# Side-chain preferences of a nanobody modelled against Crl

The nanobody covered a patch of strands and flanking loops on the sigma factor-binding protein Crl from Pseudaeromonas, where hydrophobic side chains lay among charged ones. None of these binders was made or assayed, and all structures and outcomes are predictions.

Target sequence: MSAMHPNGRHTQDAFMQLGPYLRPEQSDSQRYFFDCLEVCLNLKHEPELREFWGWWLELTPCDSGFAMKSEFGLFSKEGIWEACTPPAKHKAALGASRQQFLGRLEALLTKWQMALVESRPAPASQPDEQPSAEPA

Starting nanobody: QVQLVESGGGLVQAGGSLRLSCVVSGSVSGNVELGWYRQAPGKQRELVAAIFNPNNIEYVDSVKGRFTISKDNAKKTVYLQMNSLKPEDTADYFCNLARYYTGKLTVWGQGTQVTVSS

A model of the two together, with the target as the first chain:
């Protein structure tokens, strides 16, 4: 039986309360996008040229609740996420940051009687989906 | 549109303290970086302290342990508490707001002068 999703505005408001991670301009009722810019690589550069190690996380509605994709990576000076492995010295902090968010997300979805499921690649298709939707 | 207004600068003796304030007016969607920068006469502007998303805080080495950046979301204000001031901290101090995503935004304040006498 399909989960009963709240309307899009109520969902977005609730997701915004999970922390400063939701990107409202990249989110709508069919896709919620979160990210965290955790460690700045080039702090001495002008703000518009900075790059960050961090993570992103995407939720899409599905029958049981939400399907999730997430990656650690590099947020480039071009304003896009790249699939780069963070340095080992940051791996613990990055993992802890995302796990803290996931804990809050799972608690919220449990209150909605919804599951959080990892997205699976379709057979014979690419597993690498990128957060490409932008409200420009 | 978004504007930043700094205050709290002035003349202070070495070893003294000042607290700078930066009020953010207007509305900004999404998450932003907030920071303090400084520029001494004839020098390039340099980072002093920044709050990244989430609440990660970075300081330039020369101010670590002496300066503290903080924010008050209800007042839309960013602070820089400056303790144990030295003459080399003399500069014009600027607040910055940056958003790194689609629809990138960077806004600078007009600055507030800090002068540390020996």
């Amino acid at each position: 039986m399909s989960a009963m999703h709240p309307n899009g505005r109520h969902t977005q408001d609730a997701f915004m309360q999970l922390g400063p991670y939701l990107r409202p301009e990249q989110s709508d009722s069919q896709r919620y996008f979160f990210d965290c810019l955790e460690v700045c690589l080039n702090l001495k550069h002008e703000p518009e040229l900075r790059e960050f190690w961090g993570w992103w996380l995407e939720l899409t509605p599905c029958d049981s609740g939400f399907a999730m994709k997430s990656e650690f990576g590099l947020f480039s000076k071009e304003g896009i996420w790249e699939a780069c492995t963070p340095p080992a010295k940051h791996k613990a902090a990055l993992g802890a940051s995302r796990q803290q968010f996931l804990g809050r997300l799972e608690a919220l979805l449990t209150k909605w009687q919804m599951a959080l499921v990892e997205s699976r690649p379709a057979p014979a298709s690419q597993p690498d989906e990128q957060p490409s939707a932008e409200p420009a | 549109q978004v504007q930043l207004v700094e205050s709290g600068g002035g003349l202070v003796q070495a070893g003294g303290s000042l607290r700078l304030s930066c009020v953010v007016s207007g509305s900004v969607s999404g998450n932003v970086e907030l920071g303090w920068y400084r520029q001494a006469p004839g020098k390039q502007r340099e980072l002093v302290a920044a709050i990244f998303n989430p609440n990660n805080i970075e300081y330039v080495d020369s101010v670590k342990g002496r300066f503290t950046i903080s924010k008050d979301n209800a007042k839309k204000t960013v602070y820089l508490q400056m303790n144990s001031l030295k003459p080399e901290d003399t500069a014009d101090y600027f607040c910055n707001l940056a958003r790194y995503y689609t629809g990138k935004l960077t806004v600078w304040g007009q600055g507030t002068q800090v002068t540390v006498s020996s």

Nanobody residues are numbered sequentially, not by an antibody scheme. Each mutant was built on the running best, initially the starting design.

## The CDR2 and CDR3 contacts

The first mutant was P54->F/E58->I/T106->K. Binder P54 had rested against target Y21 and C36, and E58 against target L43, while T106 grazed target E48. The mutant ranked lower. It had no reliable pose, so contacts could not explain the loss.

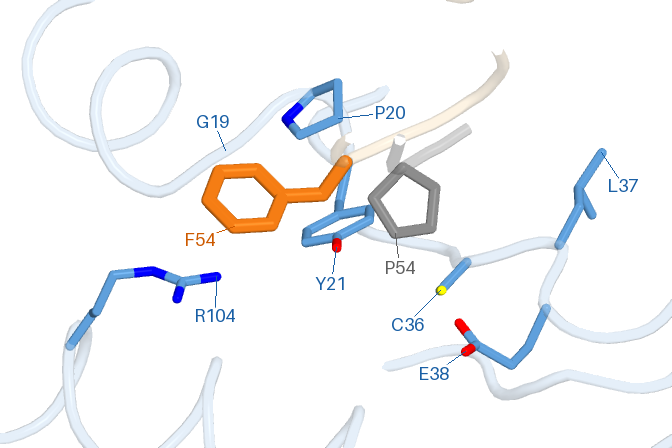
P54->F near target Y21 and C36, with the old side chain gray, the new one orange and target residues blue. The close-ups each come from a single predicted structure, whose polar contacts are dashed; some don't hold up in repeat predictions, and the text doesn't count them.

G30->Y/Y101->L altered a glycine that brushed target P24 and a tyrosine lying against target R23. The ranking hardly moved, and the starting design stayed. Y30 met target P24 and L101 met target R23 and E25, but gains may have been offset by contacts lost at binder N31 and P54.

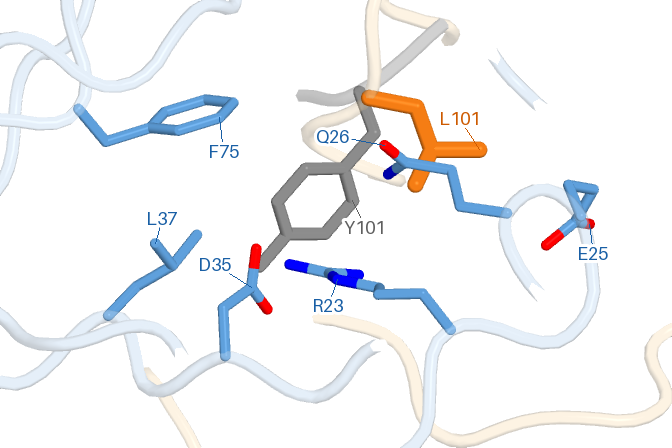
Y101->L beside target R23 and E25.

In E33->K/Y101->F, the old glutamate had formed a salt bridge with target R50, and the tyrosine had touched target R23. By the model, this mutant was far less likely to bind. It could not be placed reliably, although repulsion between lysine and target R50 was a plausible contributor.

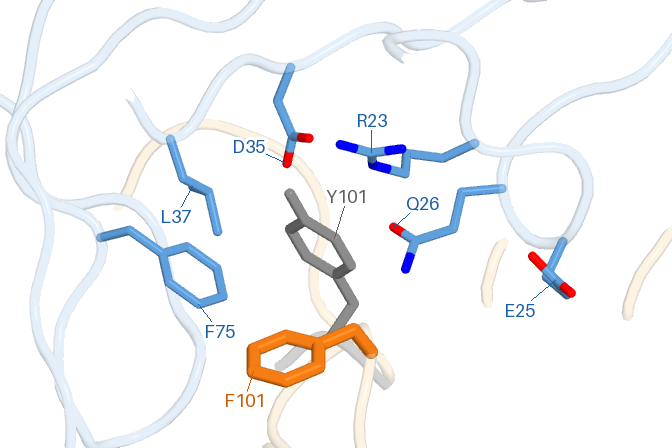
Y101->F near target R23, D35 and F75.

F52->G/Y101->L removed two rings: binder F52 had contacted the target's C40, L43 and F52, and Y101 its R23. The pair ranked worse, without a dependable pose. Glycine may have left that hydrophobic patch uncovered.

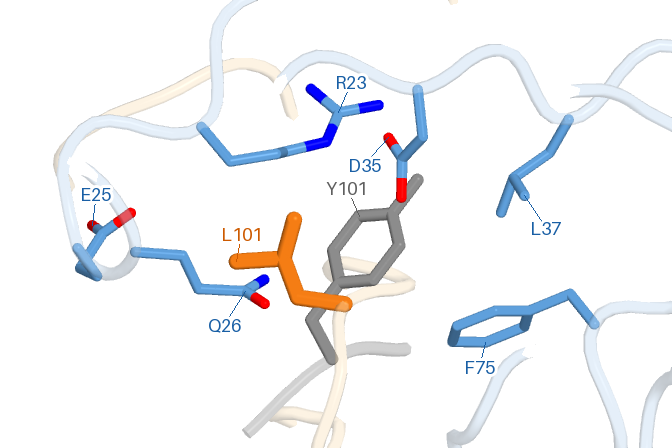
Y101->L among target R23, E25 and L37.

Binder N53 lay against target P20, and Y100 against target L37, P47, F52 and F75, before the replacements N53->D/Y100->V. This mutant ranked lower. Its pose was uncertain; valine may have been too short to span the tyrosine's site, though the aspartate could also have mattered.

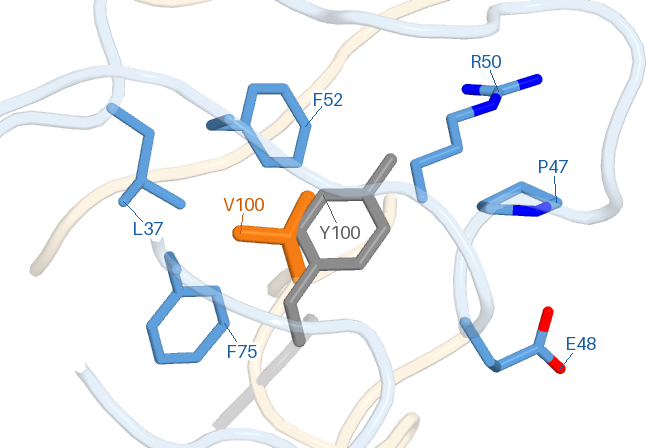
Y100->V facing target L37, P47, F52 and F75.

P54->G/Y100->F changed the same tyrosine along with the proline on target Y21 and C36. It ranked about level and was not kept. G54 only grazed target Y21, but F100 retained the tyrosine's partners, suggesting that the ring sufficed for this packing.

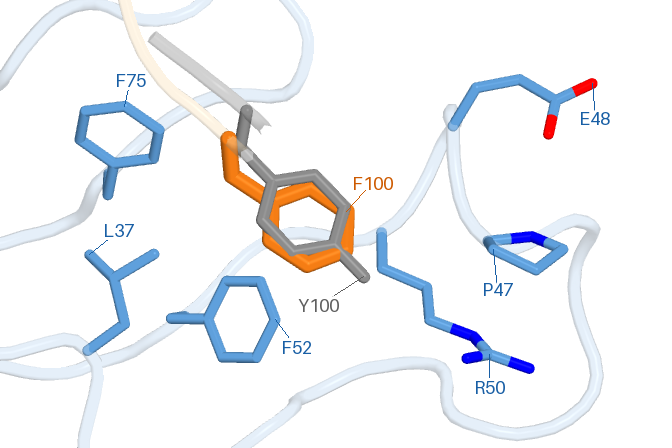
Y100->F with target L37, P47, F52 and F75.

Next came G30->A/F52->L, at the glycine near target P24 and the ring against target C40, L43 and F52. Predicted binding was about as likely as before, and the starting design remained. A30 brushed target L22 and R23, L52 kept only target L43, and binder P54 and N56 lost contacts. Why these losses cost so little was unclear.

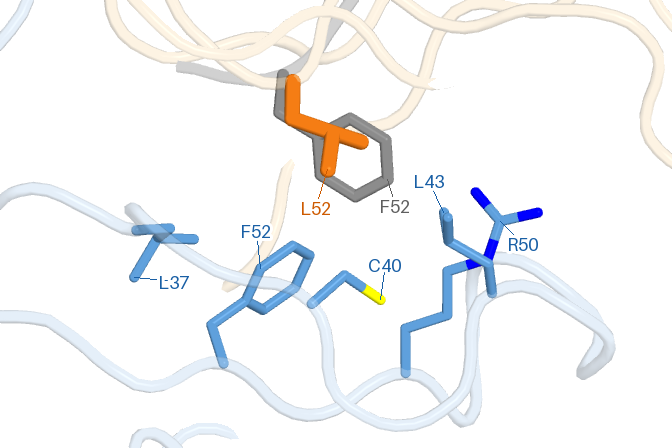
Binder F52->L beside target C40, L43 and F52.

## Around target R23 and L37

S29->H/Y101->E replaced a serine that just reached target E25 and the tyrosine on target R23. The mutant ranked far higher and became the running best. H29 settled against target M16 and P20 and hydrogen-bonded to the target's L22 backbone, while E101 formed a salt bridge with target R23. Binder N31 shifted from target P20 to D35 and L37. Both the new CDR1 anchor and the charge pairing probably helped, but their shares could not be separated.

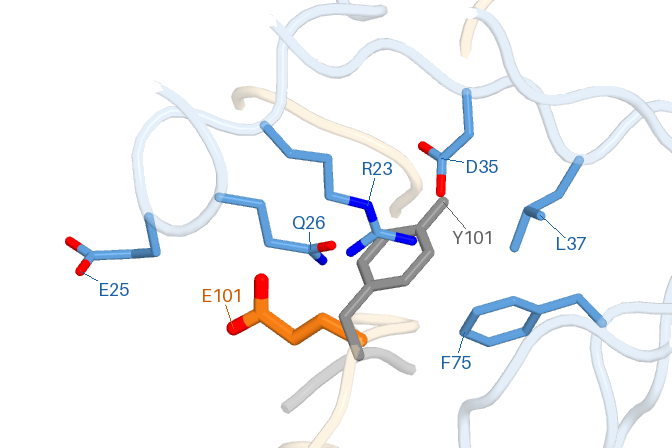
Y101->E near target R23, E25 and D35.

On this background, P54->R/E101->Q changed the proline, now against target P20 and Y21, and the glutamate paired with target R23. It ranked worse. R54 hydrogen-bonded to target Y21 and Q100 and formed a salt bridge with target E38, whereas Q101 merely leaned on target R23. The added bonds perhaps failed to repay the lost charge pair or the proline's rigidity.

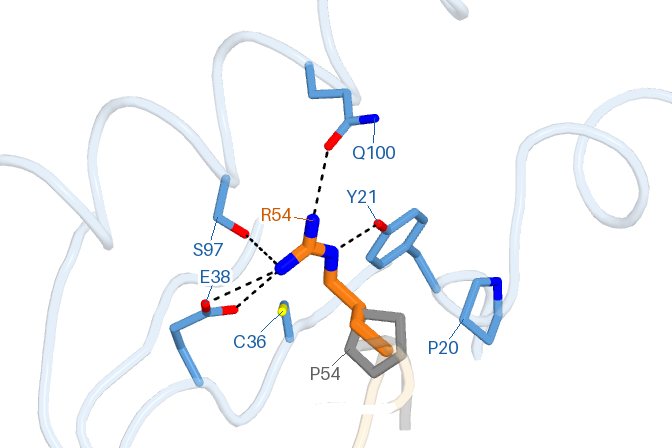
P54->R among target Y21, E38 and Q100.

G30->Y/Y100->L involved a glycine skimming target P20 and a tyrosine that now contacted target L37, P47, R50 and F52, with hydrogen bonds to target R23 and the P47 backbone. A far lower rank followed. Y30 reached target P24, but L100 only grazed target R23, and binder H29 and N31 lost hydrogen bonds. Both loops appeared to have been unseated.

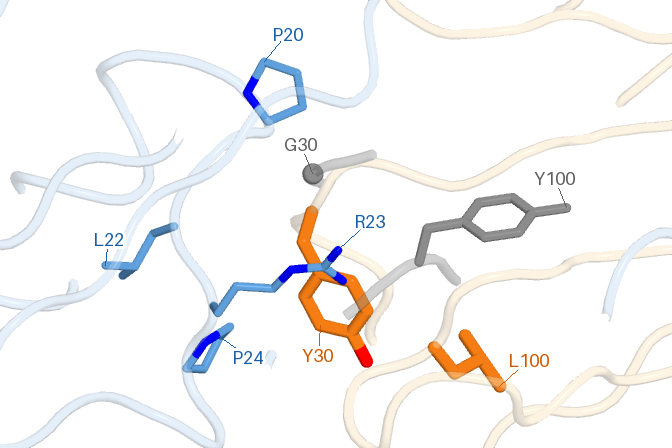
G30->Y/Y100->L near target P20, R23 and P24, with the old binder laid onto the new pose.

Y100->F/E101->Y exchanged that same tyrosine and the salt-bridge partner of target R23. The model judged binding far less likely. F100 still lay in the hydrophobic site, and Y101 hydrogen-bonded to target R23 and D35. Losing the salt bridge, the hydrogen bonds of binder Y100, or both could account for the fall.

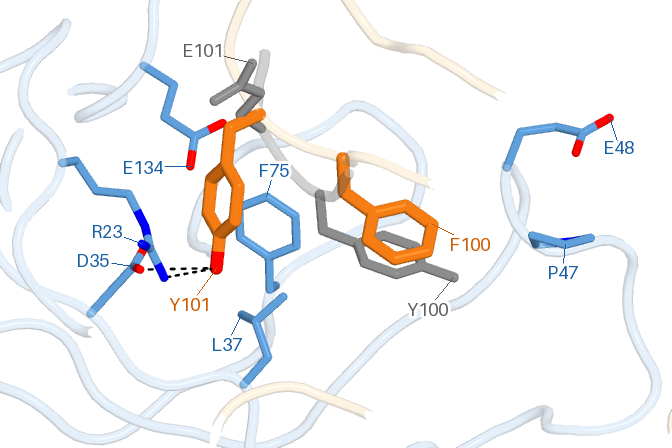
Y100->F/E101->Y with target R23, D35, L37 and P47.

In N96->V/E101->G, the asparagine had scarcely reached target P47, and the glutamate had paired with target R23. This mutant ranked higher and was carried forward. V96 made no lasting target contact and G101 only brushed target R23 and F75, but binder T102 gained packing against target E25 and a hydrogen bond to target Q26. A resettling of CDR3 may have outweighed the missing salt bridge.

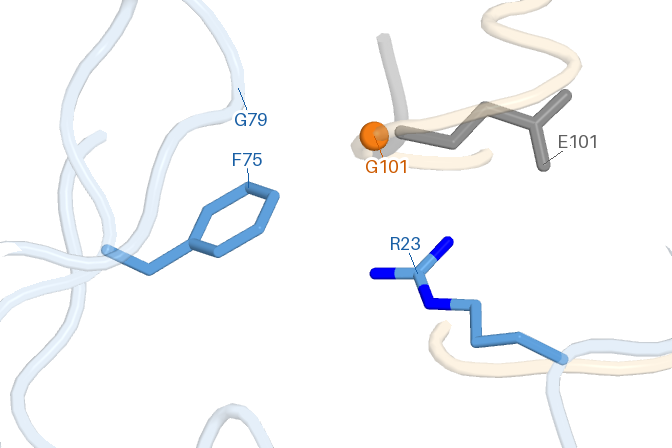
E101->G near target R23 and F75.

N53->E/E58->R/Y100->M altered a slight contact with target L37, a firmer one with target L43, and the ring on target L37, P47, R50 and F52. It ranked far worse and gave no trustworthy pose. The altered CDR2 charges and the missing ring were both possible causes.

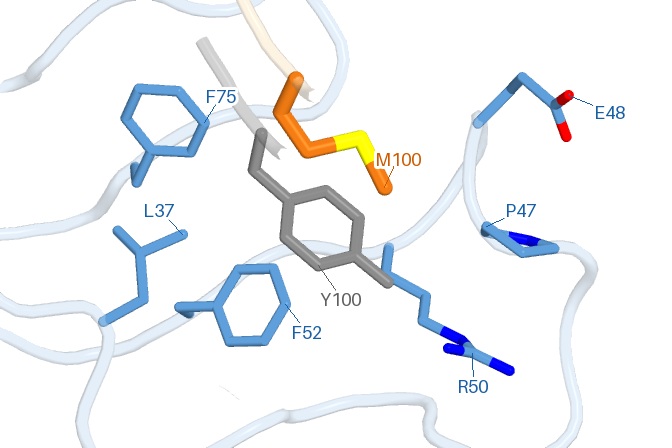
Y100->M facing target L37, P47, R50 and F52.

N31->Q/Y100->E again replaced that ring, together with an asparagine hydrogen-bonded to target D35 and the L37 backbone. The result ranked far lower. Q31 bonded to the target backbone at P20 and L37, while E100 kept target L37 and F52 but lost P47 and R50. A carboxylate was probably ill suited to these hydrophobic neighbours.

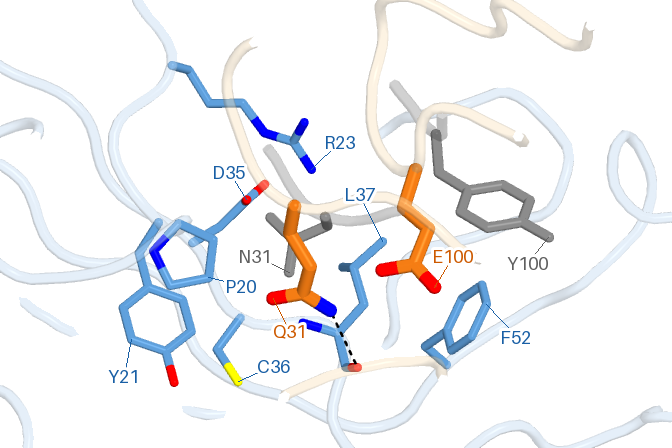
N31->Q/Y100->E among target P20, C36, L37 and F52.

## The target surface from L37 to K44

N31->Q/E33->V/G101->E changed the asparagine on target D35 and L37, the glutamate paired with target R50, and the glycine near target R23 and F75. It ranked better, becoming the running best. Q31 held the target's L37 backbone, V33 nestled against target L43 and F52, and E101 restored the salt bridge to target R23, despite the nearby negative charge of target D35. Binder A50 now met target L43, and L47 moved to target K44. Better hydrophobic coverage may have combined with the charge pair, though no replacement was isolated.

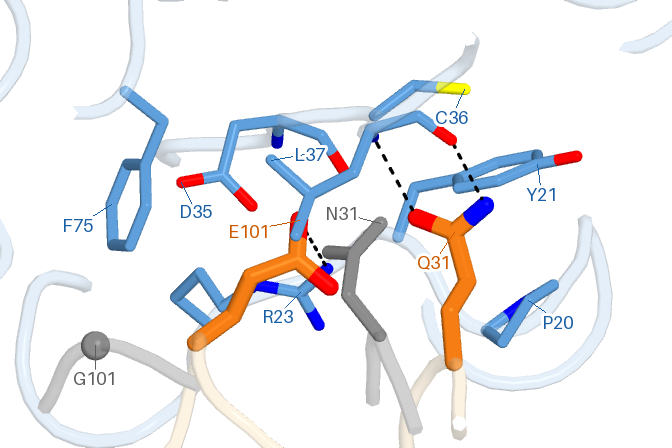
N31->Q/G101->E near target R23, D35 and L37.

Before H29->T/F52->I, the histidine had engaged target M16, P20 and L22, and the phenylalanine target L37, E38 and F52. The mutant was less likely to bind, by the model. T29 had no stable contact, and I52 touched target L43 and F52. Either the lost CDR1 anchor or the rearranged CDR2 packing could have been responsible.

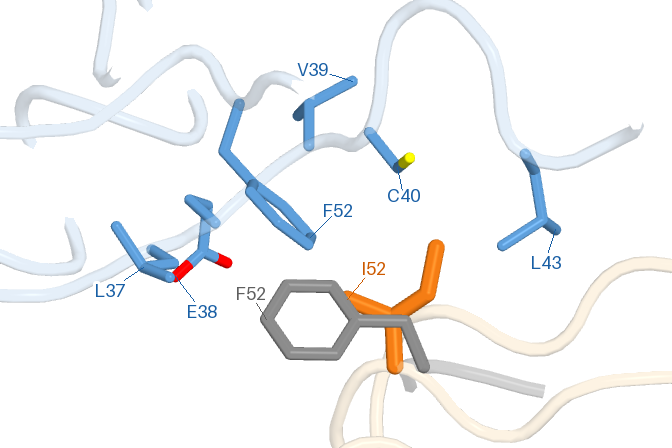
Binder F52->I beside target L37, E38, L43 and F52.

N53->Y/E58->W replaced an asparagine bonded to the target's E38 backbone and a glutamate lying along target L43 and K44. It ranked far lower. No reliable pose emerged, so crowding by the large rings remained a conjecture.

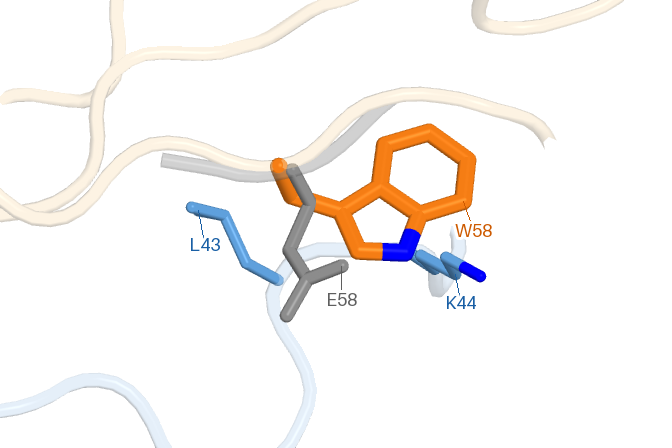
E58->W near target L43 and K44, with the mutant laid onto the earlier design's pose.

## The interface as a whole

The best design carried S29->H/N31->Q/E33->V/N96->V/Y101->E. It ranked far higher than the start, and its interface was predicted with confidence.

Final nanobody: QVQLVESGGGLVQAGGSLRLSCVVSGSVHGQVVLGWYRQAPGKQRELVAAIFNPNNIEYVDSVKGRFTISKDNAKKTVYLQMNSLKPEDTADYFCVLARYETGKLTVWGQGTQVTVSS

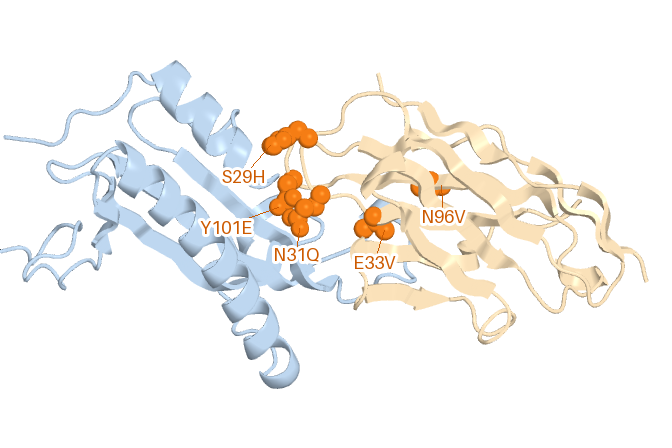
The final complex, with the target pale blue, the binder pale orange and side chains that differ from the start as orange spheres.

Because replacements always came in groups, preferences at single positions remained inferences. The predictions favored a hydrophobic centre: tyrosine at binder position 100 against target P47, R50 and F52, valine at 33 against target L43 and F52, and a bulky nonpolar residue such as phenylalanine at 52. Around it they favored side chains that bonded to the target backbone, namely histidine at binder position 29 and amides at 31, 53 and 56. Glutamate at 101 suited target R23, although glycine there also appeared in an improved design.

The choices to avoid, by the same predictions, were a nonaromatic residue at binder position 100, lysine at 33 near target R50, and glycine at 52. Every mutant that replaced binder N53 or E58 also ranked lower, which favored leaving both in place along target E38, L43 and K44.